We start with a nanobody modelled against the addiction module toxin RelE, its three CDR loops resting across the target's helices and a neighbouring strand.

Here is the target: MYKITFLPDAENSFKKLDKPVQRRIAQKIDWLAENADKVIHHPLKSLPDDLRGLCKVRVGDYRIIYWVYDDAKHIKIYEIEHRGKDYRSIKVR

And here is the starting design: QLQLVESGGGLVQAGGSMRLSCAASRNISSDEVGWHRQAPGKQRELVAKILIFVTEYADSVKGRFTISRDNTKNTVYLQMNSLKVEDTAVYYCAALHLSLGITYWGQGTQVTVSS

The predicted pose of the binder on its target:
């Protein structure tokens, strides 16, 4: 099971979601942690060089932006955003 | 598959403080983890829970109890301050594996608050 950490922007976004959405997002993250080595991860397109590894997964009207560190068995959650939001707010850390 | 071991319970005087620990046998960073308590002759009730960074508390403990998590130690804590006799109960740690829908329980630790 992969370890999950949230970057500050993702933490703030998660806290602002209503409780039913928080639960659905958490369920998908837990599924991702359990299955990270078995699933096809879908990269974001048209990213600057320093963001090339970011992946996305959808949960209803939202998507989770994340990076998989296979060697460390670790997933970092970069952002949780409503679909159609501009990527310009995402920062690599 | 998940084992939970509570510790830190015991006897404390009213107005005192106590910290409970719940050690997990695996990474619980994506689990919903909570503390429940059961007093003699009463139903088990939720005390506090944490999902990622979001905490919830029973009204009877708000402002006195704090749930927190250390994912480097696979451990969840309950800091209990300003304890009252009515806080006397067996305290249980519970972890919900969200994707499987399975809840795992510890065996409980006794907290006794004397006046």
């Amino acid at each position: 099971m992969y370890k999950i950490t949230f970057l500050p922007d993702a933490e703030n976004s998660f806290k602002k979601l209503d409780k039913p959405v928080q639960r659905r997002i958490a369920q998908k993250i837990d599924w991702l942690a359990e299955n990270a080595d078995k699933v096809i991860h879908h990269p974001l397109k048209s990213l600057p060089d320093d963001l090339r590894g970011l992946c996305k997964v959808r949960v209803g009207d939202y998507r989770i932006i994340y990076w998989v560190y296979d060697d460390a068995k670790h997933i970092k959650i970069y952002e949780i955003e409503h679909r159609g939001k501009d990527y310009r707010s995402i920062k690599v850390r | 598959q998940l084992q939970l071991v509570e510790s830190g319970g015991g006897l404390v005087q009213a107005g005192g403080s106590m910290r409970l620990s719940c050690a997990a046998s695996r990474n619980i960073s994506s689990d919903e983890v909570g503390w429940h308590r059961q007093a003699p002759g009463k139903q088990r009730e939720l005390v506090a829970k944490i999902l990622i960074f979001v905490t919830e508390y029973a009204d009877s403990v708000k402002g006195r109890f704090t749930i927190s998590r250390d994912n480097t130690k696979n451990t969840v804590y309950l800091q209990m301050n300003s304890l009252k006799v009515e806080d006397t109960a067996v305290y249980y740690c519970a972890a919900l594996h969200l994707s499987l829908g399975i809840t795992y329980w510890g065996q409980g630790t006794q907290v006794t608050v004397s006046s």

Numbering is sequential along each chain, with no antibody scheme. Every structure and binding outcome here is predicted, not measured.

The binder's CDR1 hydrogen-bonds to the target's backbone at Tyr2 and Ile4, CDR2 covers the target's Phe6 and Phe14, and CDR3 meets the helix carrying Asp30. The binder's Glu32 and Glu56 form salt bridges with the target's Arg23 and Lys19, respectively.

If you make I52L/H97Q in this binder, predicted binding goes up. Leu52 keeps the isoleucine's contacts with the target's Phe6 and Phe14 and also reaches Ala26. Gln97 trades a hydrogen bond to the target's Asp30 for one to Glu34, and touches Met1. Either mutation could be responsible, and both go forward into the current lead.

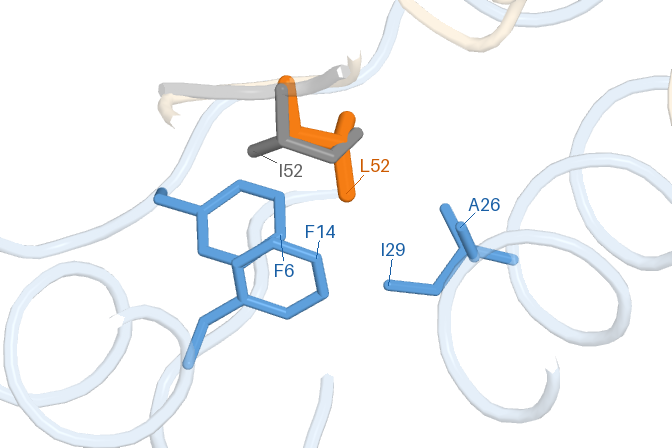
I52L beside Phe6, Phe14, Ala26 and Ile29, with the old side chain gray, the new one orange and target residues blue. Dashes in these pictures mark polar contacts in a single prediction; only those that persist from model to model count as bonds in the text.

What happens to predicted binding with E32A/L51I/L98P is that it drops sharply, and no reliable pose emerges. Alanine cannot keep the salt bridge to the target's Arg23, isoleucine changes the shape resting on Ala26, and proline lacks the backbone NH that Leu98 presumably offers to Asp30. Any of these could contribute.

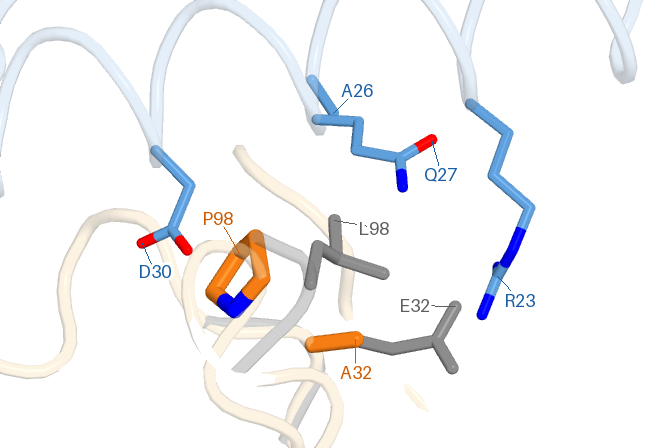
L98P and E32A, laid onto the earlier pose, near the target's Arg23 and Asp30.

Against the target, the S99M form is predicted to perform far worse than the current lead. Ser99 hydrogen-bonds to the target's Asp30 through both backbone and side chain, and leans on Trp31. Methionine gives no dependable complex, probably because it removes the hydroxyl and needs more room.

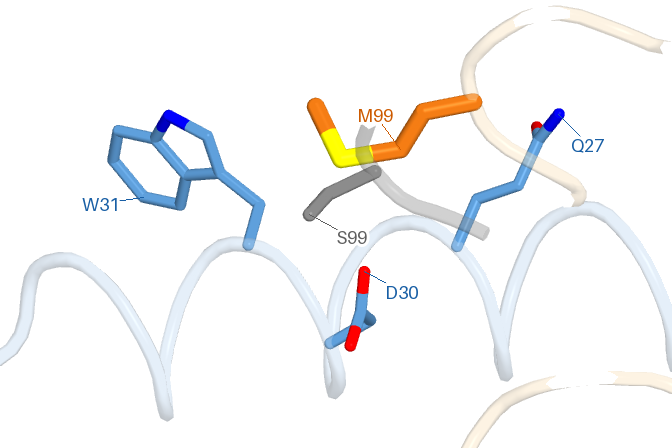
S99M beside the target's Gln27, Asp30 and Trp31.

For the binder carrying L52N, modelled association is strongly disfavored relative to the current lead. Leu52 lies against the target's Phe6, Phe14 and Ala26, whereas the mutant cannot be placed with confidence. Asparagine is similar in size, so the likely problem is a polar amide on a nonpolar surface.

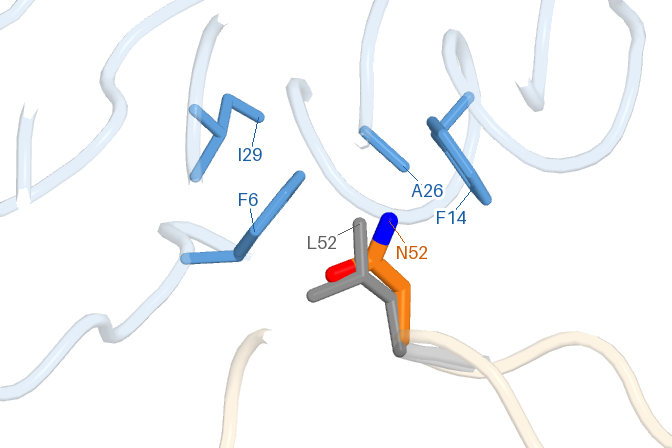
L52N, laid onto the earlier pose, near the target's Phe6, Phe14 and Ala26.

Predicted affinity after N27Y/S99T is greatly reduced. Tyr27 still touches the target's Lys3 but loses the hydrogen bond to the Tyr2 backbone. Thr99 keeps serine's bonds to the target's Asp30 and adds one to the Trp31 backbone, though it no longer packs against Asp30. These contacts do not explain so large a drop.

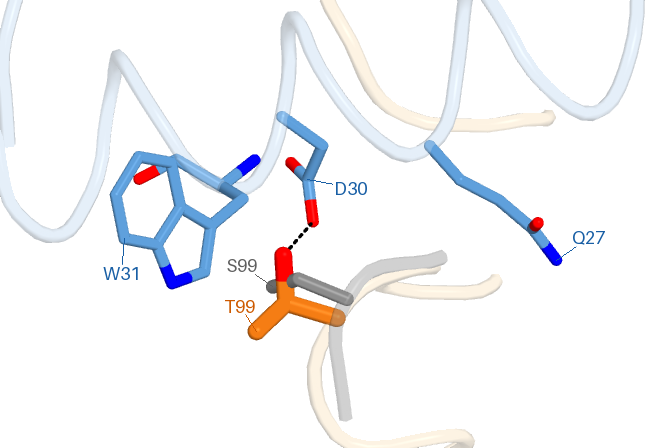
S99T beside the target's Gln27, Asp30 and Trp31.

If you make L51W in the next step, computed binding goes up. Leu51 touches only the target's Ala26, while tryptophan also spans Phe6, Phe14 and Ile29. That wider hydrophobic cover seems to outweigh the costs, as Leu52 moves off the target's Phe14 and Ala26 toward Ile4, and Gln97 loses its bond to Glu34. Trp51 joins the current lead.

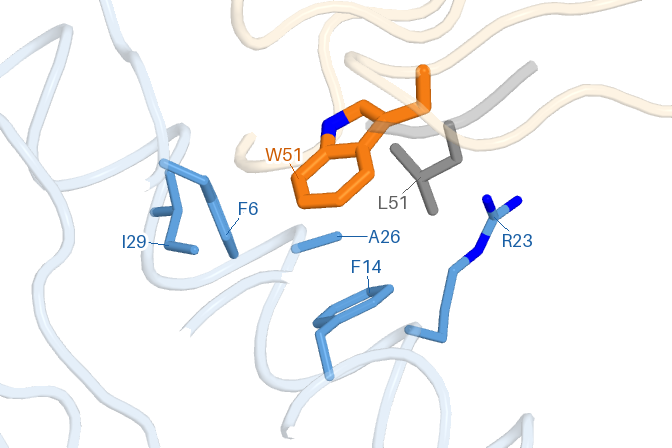
L51W among the target's Phe6, Phe14, Ala26 and Ile29.

What happens with F53V/G101N is that predicted binding stays about where it is. Val53 meets the same target residues as phenylalanine: Phe6, Glu11, Phe14 and Lys15. Position 101, in CDR3, makes no lasting contact in either form. Neither mutation is kept.

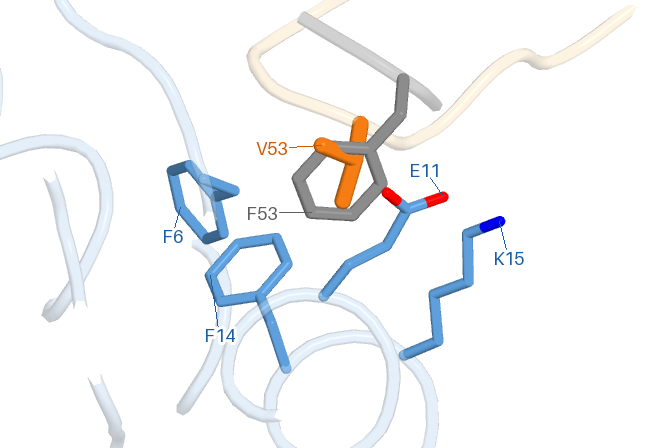
F53V beside the target's Phe6, Glu11, Phe14 and Lys15.

The N27Q/S30Y/F53L form is expected to perform worse than the current lead. In CDR1, Gln27 bonds to the target's backbone at Tyr2 and Ile4, and Tyr30 reaches Ile4, Phe6 and Ile29 while still bonding to Asp30. But the pose shifts, Leu53 retains only the target's Glu11, and Glu32 loses its salt bridge to Arg23. The local gains appear to cost the fit elsewhere.

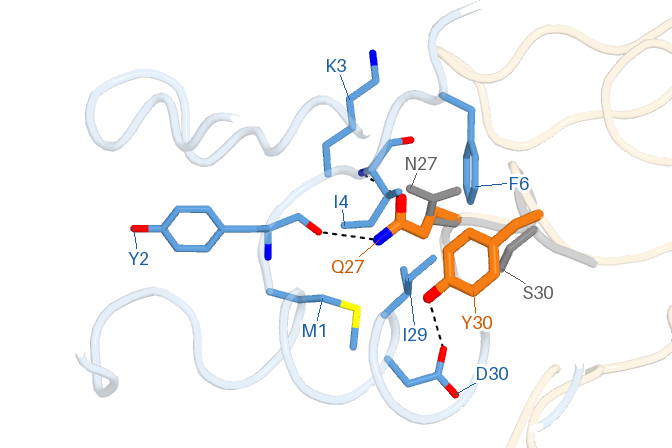
S30Y and N27Q near the target's Tyr2, Ile4, Phe6 and Asp30, with the old binder laid onto the new pose.

For the binder carrying S29D/S99D, predicted association is heavily disfavored, with no trustworthy pose. In the current lead, Ser29 bonds to the target's Ile4 backbone and Ser99 to its Asp30. A carboxylate at 99 would probably repel that aspartate, though this step cannot separate the two mutations.

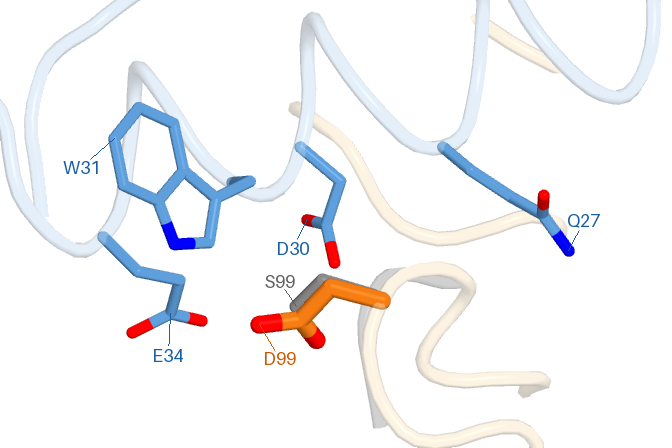
S99D near the target's Asp30, Trp31 and Glu34.

Computed affinity after S29E/W51V/L98H is much reduced, and again the binder finds no convincing position. Glutamate replaces the small serine at the target's strand, valine has far less surface than tryptophan, and histidine brings a polar ring where Leu98 lies along the target's helix from Arg23 to Asp30. Each is a plausible liability.

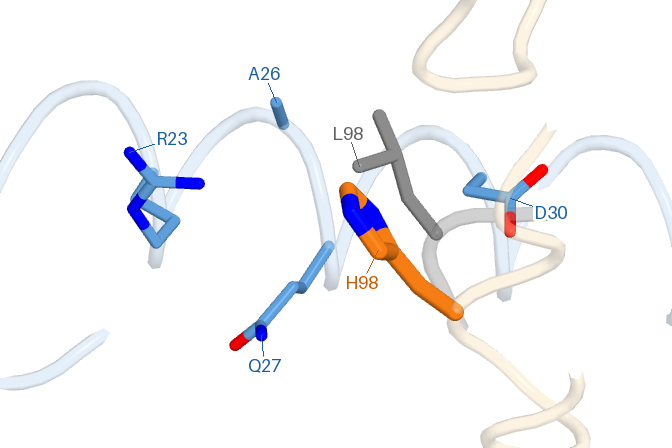
L98H beside the target's Arg23, Ala26, Gln27 and Asp30.

If you make S30H/F53N/L98T, predicted binding falls steeply, leaving the pose uncertain. A bulky ring replaces the serine bonded to the target's Asp30, and two hydrophobic side chains that rest on its helices become smaller and polar. Crowding, lost packing or both may be at work.

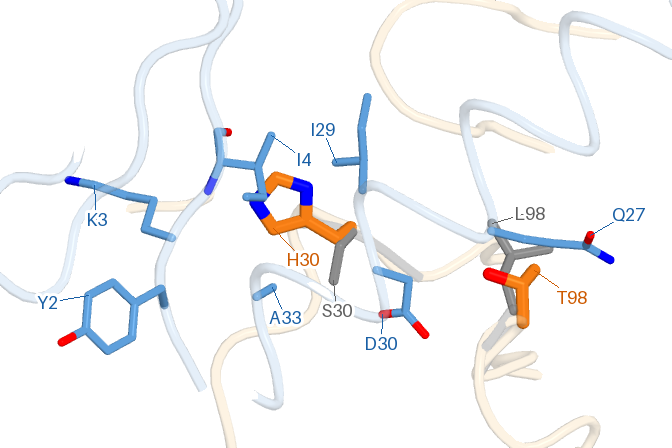
L98T and S30H, laid onto the earlier pose, near the target's Ile4, Gln27 and Asp30.

What happens with F53V alone is that modelled binding roughly stays put. Valine again keeps phenylalanine's partners. Elsewhere there are trades: Asn27 regains its bond to the target's Tyr2, while Trp51 exchanges the target's Phe6 and Ile29 for Gln22. The ring at 53 looks dispensable, but the current lead is unchanged.

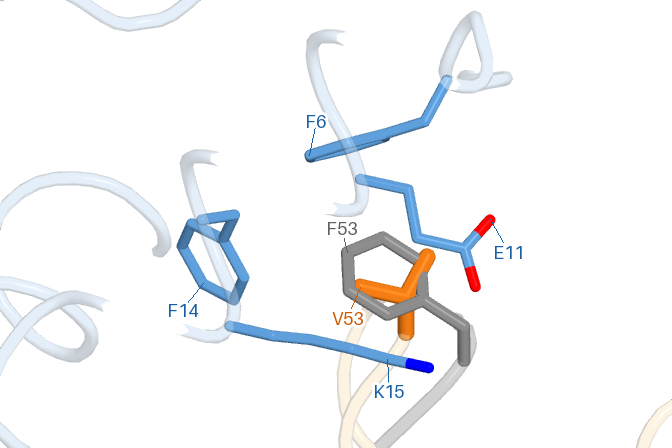
F53V with the target's Phe6, Glu11, Phe14 and Lys15.

Against the target, the D31L/W51L/F53V form is predicted to perform better than the current lead. The binder's Asp31 sits close to the target's Asp30, like charge against like, whereas neutral Leu31 only grazes it. Leu51 gives up the target's Phe6 and Ile29, keeps Phe14 and Ala26, and adds Gln22 and Arg23. Val53 holds the same contacts, and Leu52 returns to the target's Phe14. Relief of repulsion is an attractive explanation, but D31L is never tested alone. All three mutations go forward.

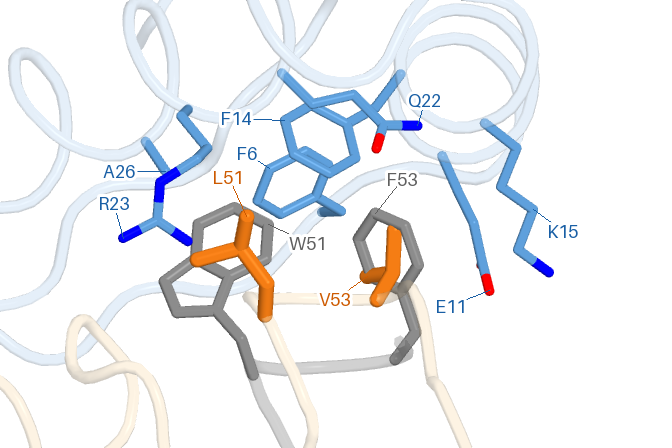
W51L and F53V near the target's Phe6, Phe14, Gln22 and Ala26.

For the binder carrying L52I/S99R, computed association is strongly disfavored relative to this new lead. Ile52 loses touch with the target's Ile29. Arg99 forms a salt bridge with the target's Asp30 and stays against Trp31, but serine's hydrogen bonds are gone. Opposite charge may be a poor substitute for them, although both mutations could matter.

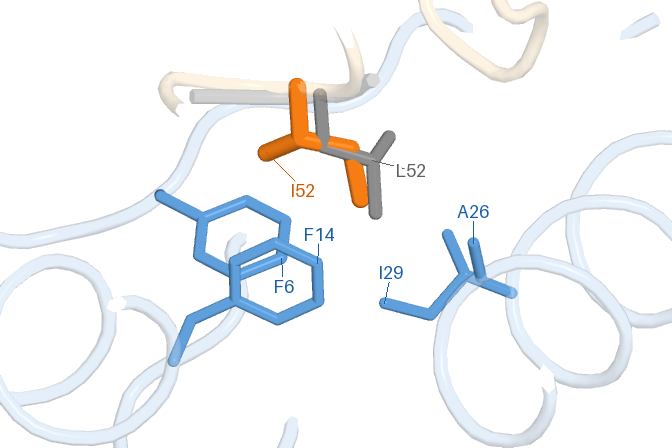
L52I beside the target's Phe6, Phe14, Ala26 and Ile29.

Expected affinity after V53Q/L96Q/S99R is sharply reduced, with no reliable complex to inspect. Gln53 puts a polar group where valine meets the target's Phe6 and Phe14, and Arg99 again removes the serine. Leu96 only brushes the target's Arg23, so the other two mutations are likelier causes.

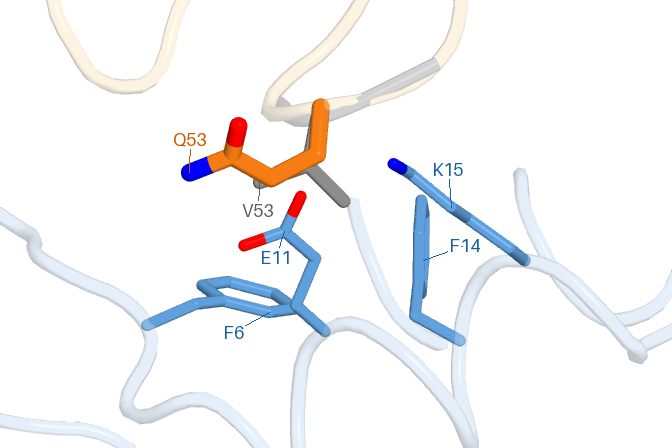
V53Q beside the target's Phe6, Glu11, Phe14 and Lys15.

If you make V53K, predicted binding goes far down. Lysine keeps contact with the target's Glu11 but leaves Phe6, Phe14 and Lys15, and the binder's Leu51 and Leu52 lose contacts too. Despite the nearby glutamate, this site seems to call for a nonpolar side chain.

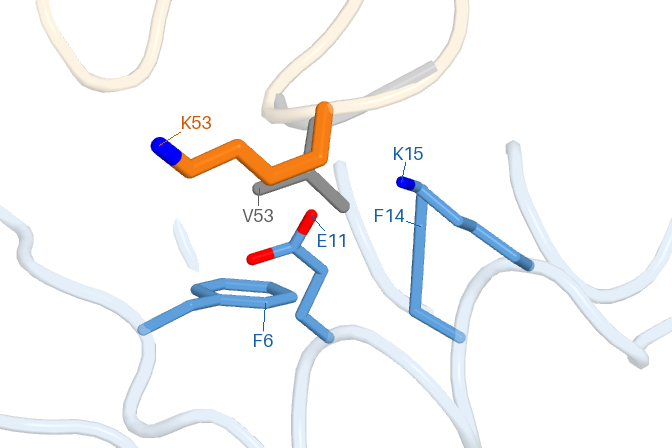
V53K beside the target's Phe6, Glu11, Phe14 and Lys15.

The best design overall therefore carries D31L/I52L/F53V/H97Q, with position 51 back at leucine. It is predicted to bind far better than the start, with a confidently modelled interface.

Here is its sequence: QLQLVESGGGLVQAGGSMRLSCAASRNISSLEVGWHRQAPGKQRELVAKILLVVTEYADSVKGRFTISRDNTKNTVYLQMNSLKVEDTAVYYCAALQLSLGITYWGQGTQVTVSS

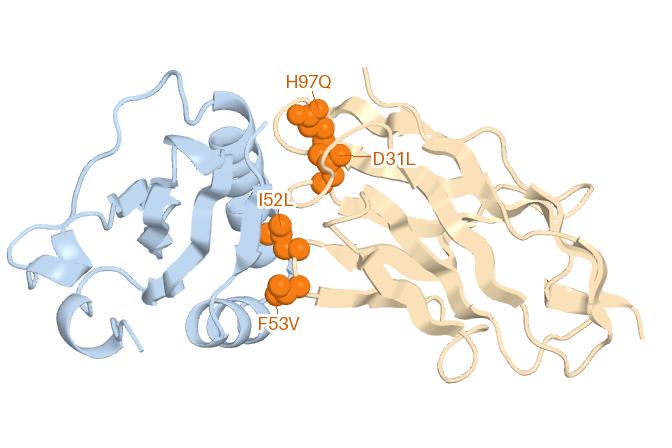
The whole final complex, with the target pale blue, the binder pale orange and side chains that differ from the start as orange spheres.

So what does RelE want from a binder? The predictions favor a hydrophobic CDR2 over the target's Phe6, Phe14, Ala26 and Ile29: leucine or tryptophan at 51, leucine at 52, and valine or phenylalanine at 53. They favor a small serine at 99, hydrogen-bonded to the target's Asp30, and every variant replacing it fares far worse.

On less direct evidence, from combined mutations, they favor Leu98 along the helix, Gln97 near the target's Glu34, Glu32 opposite its Arg23, and small polar residues at 27, 29 and 30. What they disfavor is polarity or charge on the hydrophobic patch, bulk at 99 and, probably, negative charge facing the target's Asp30.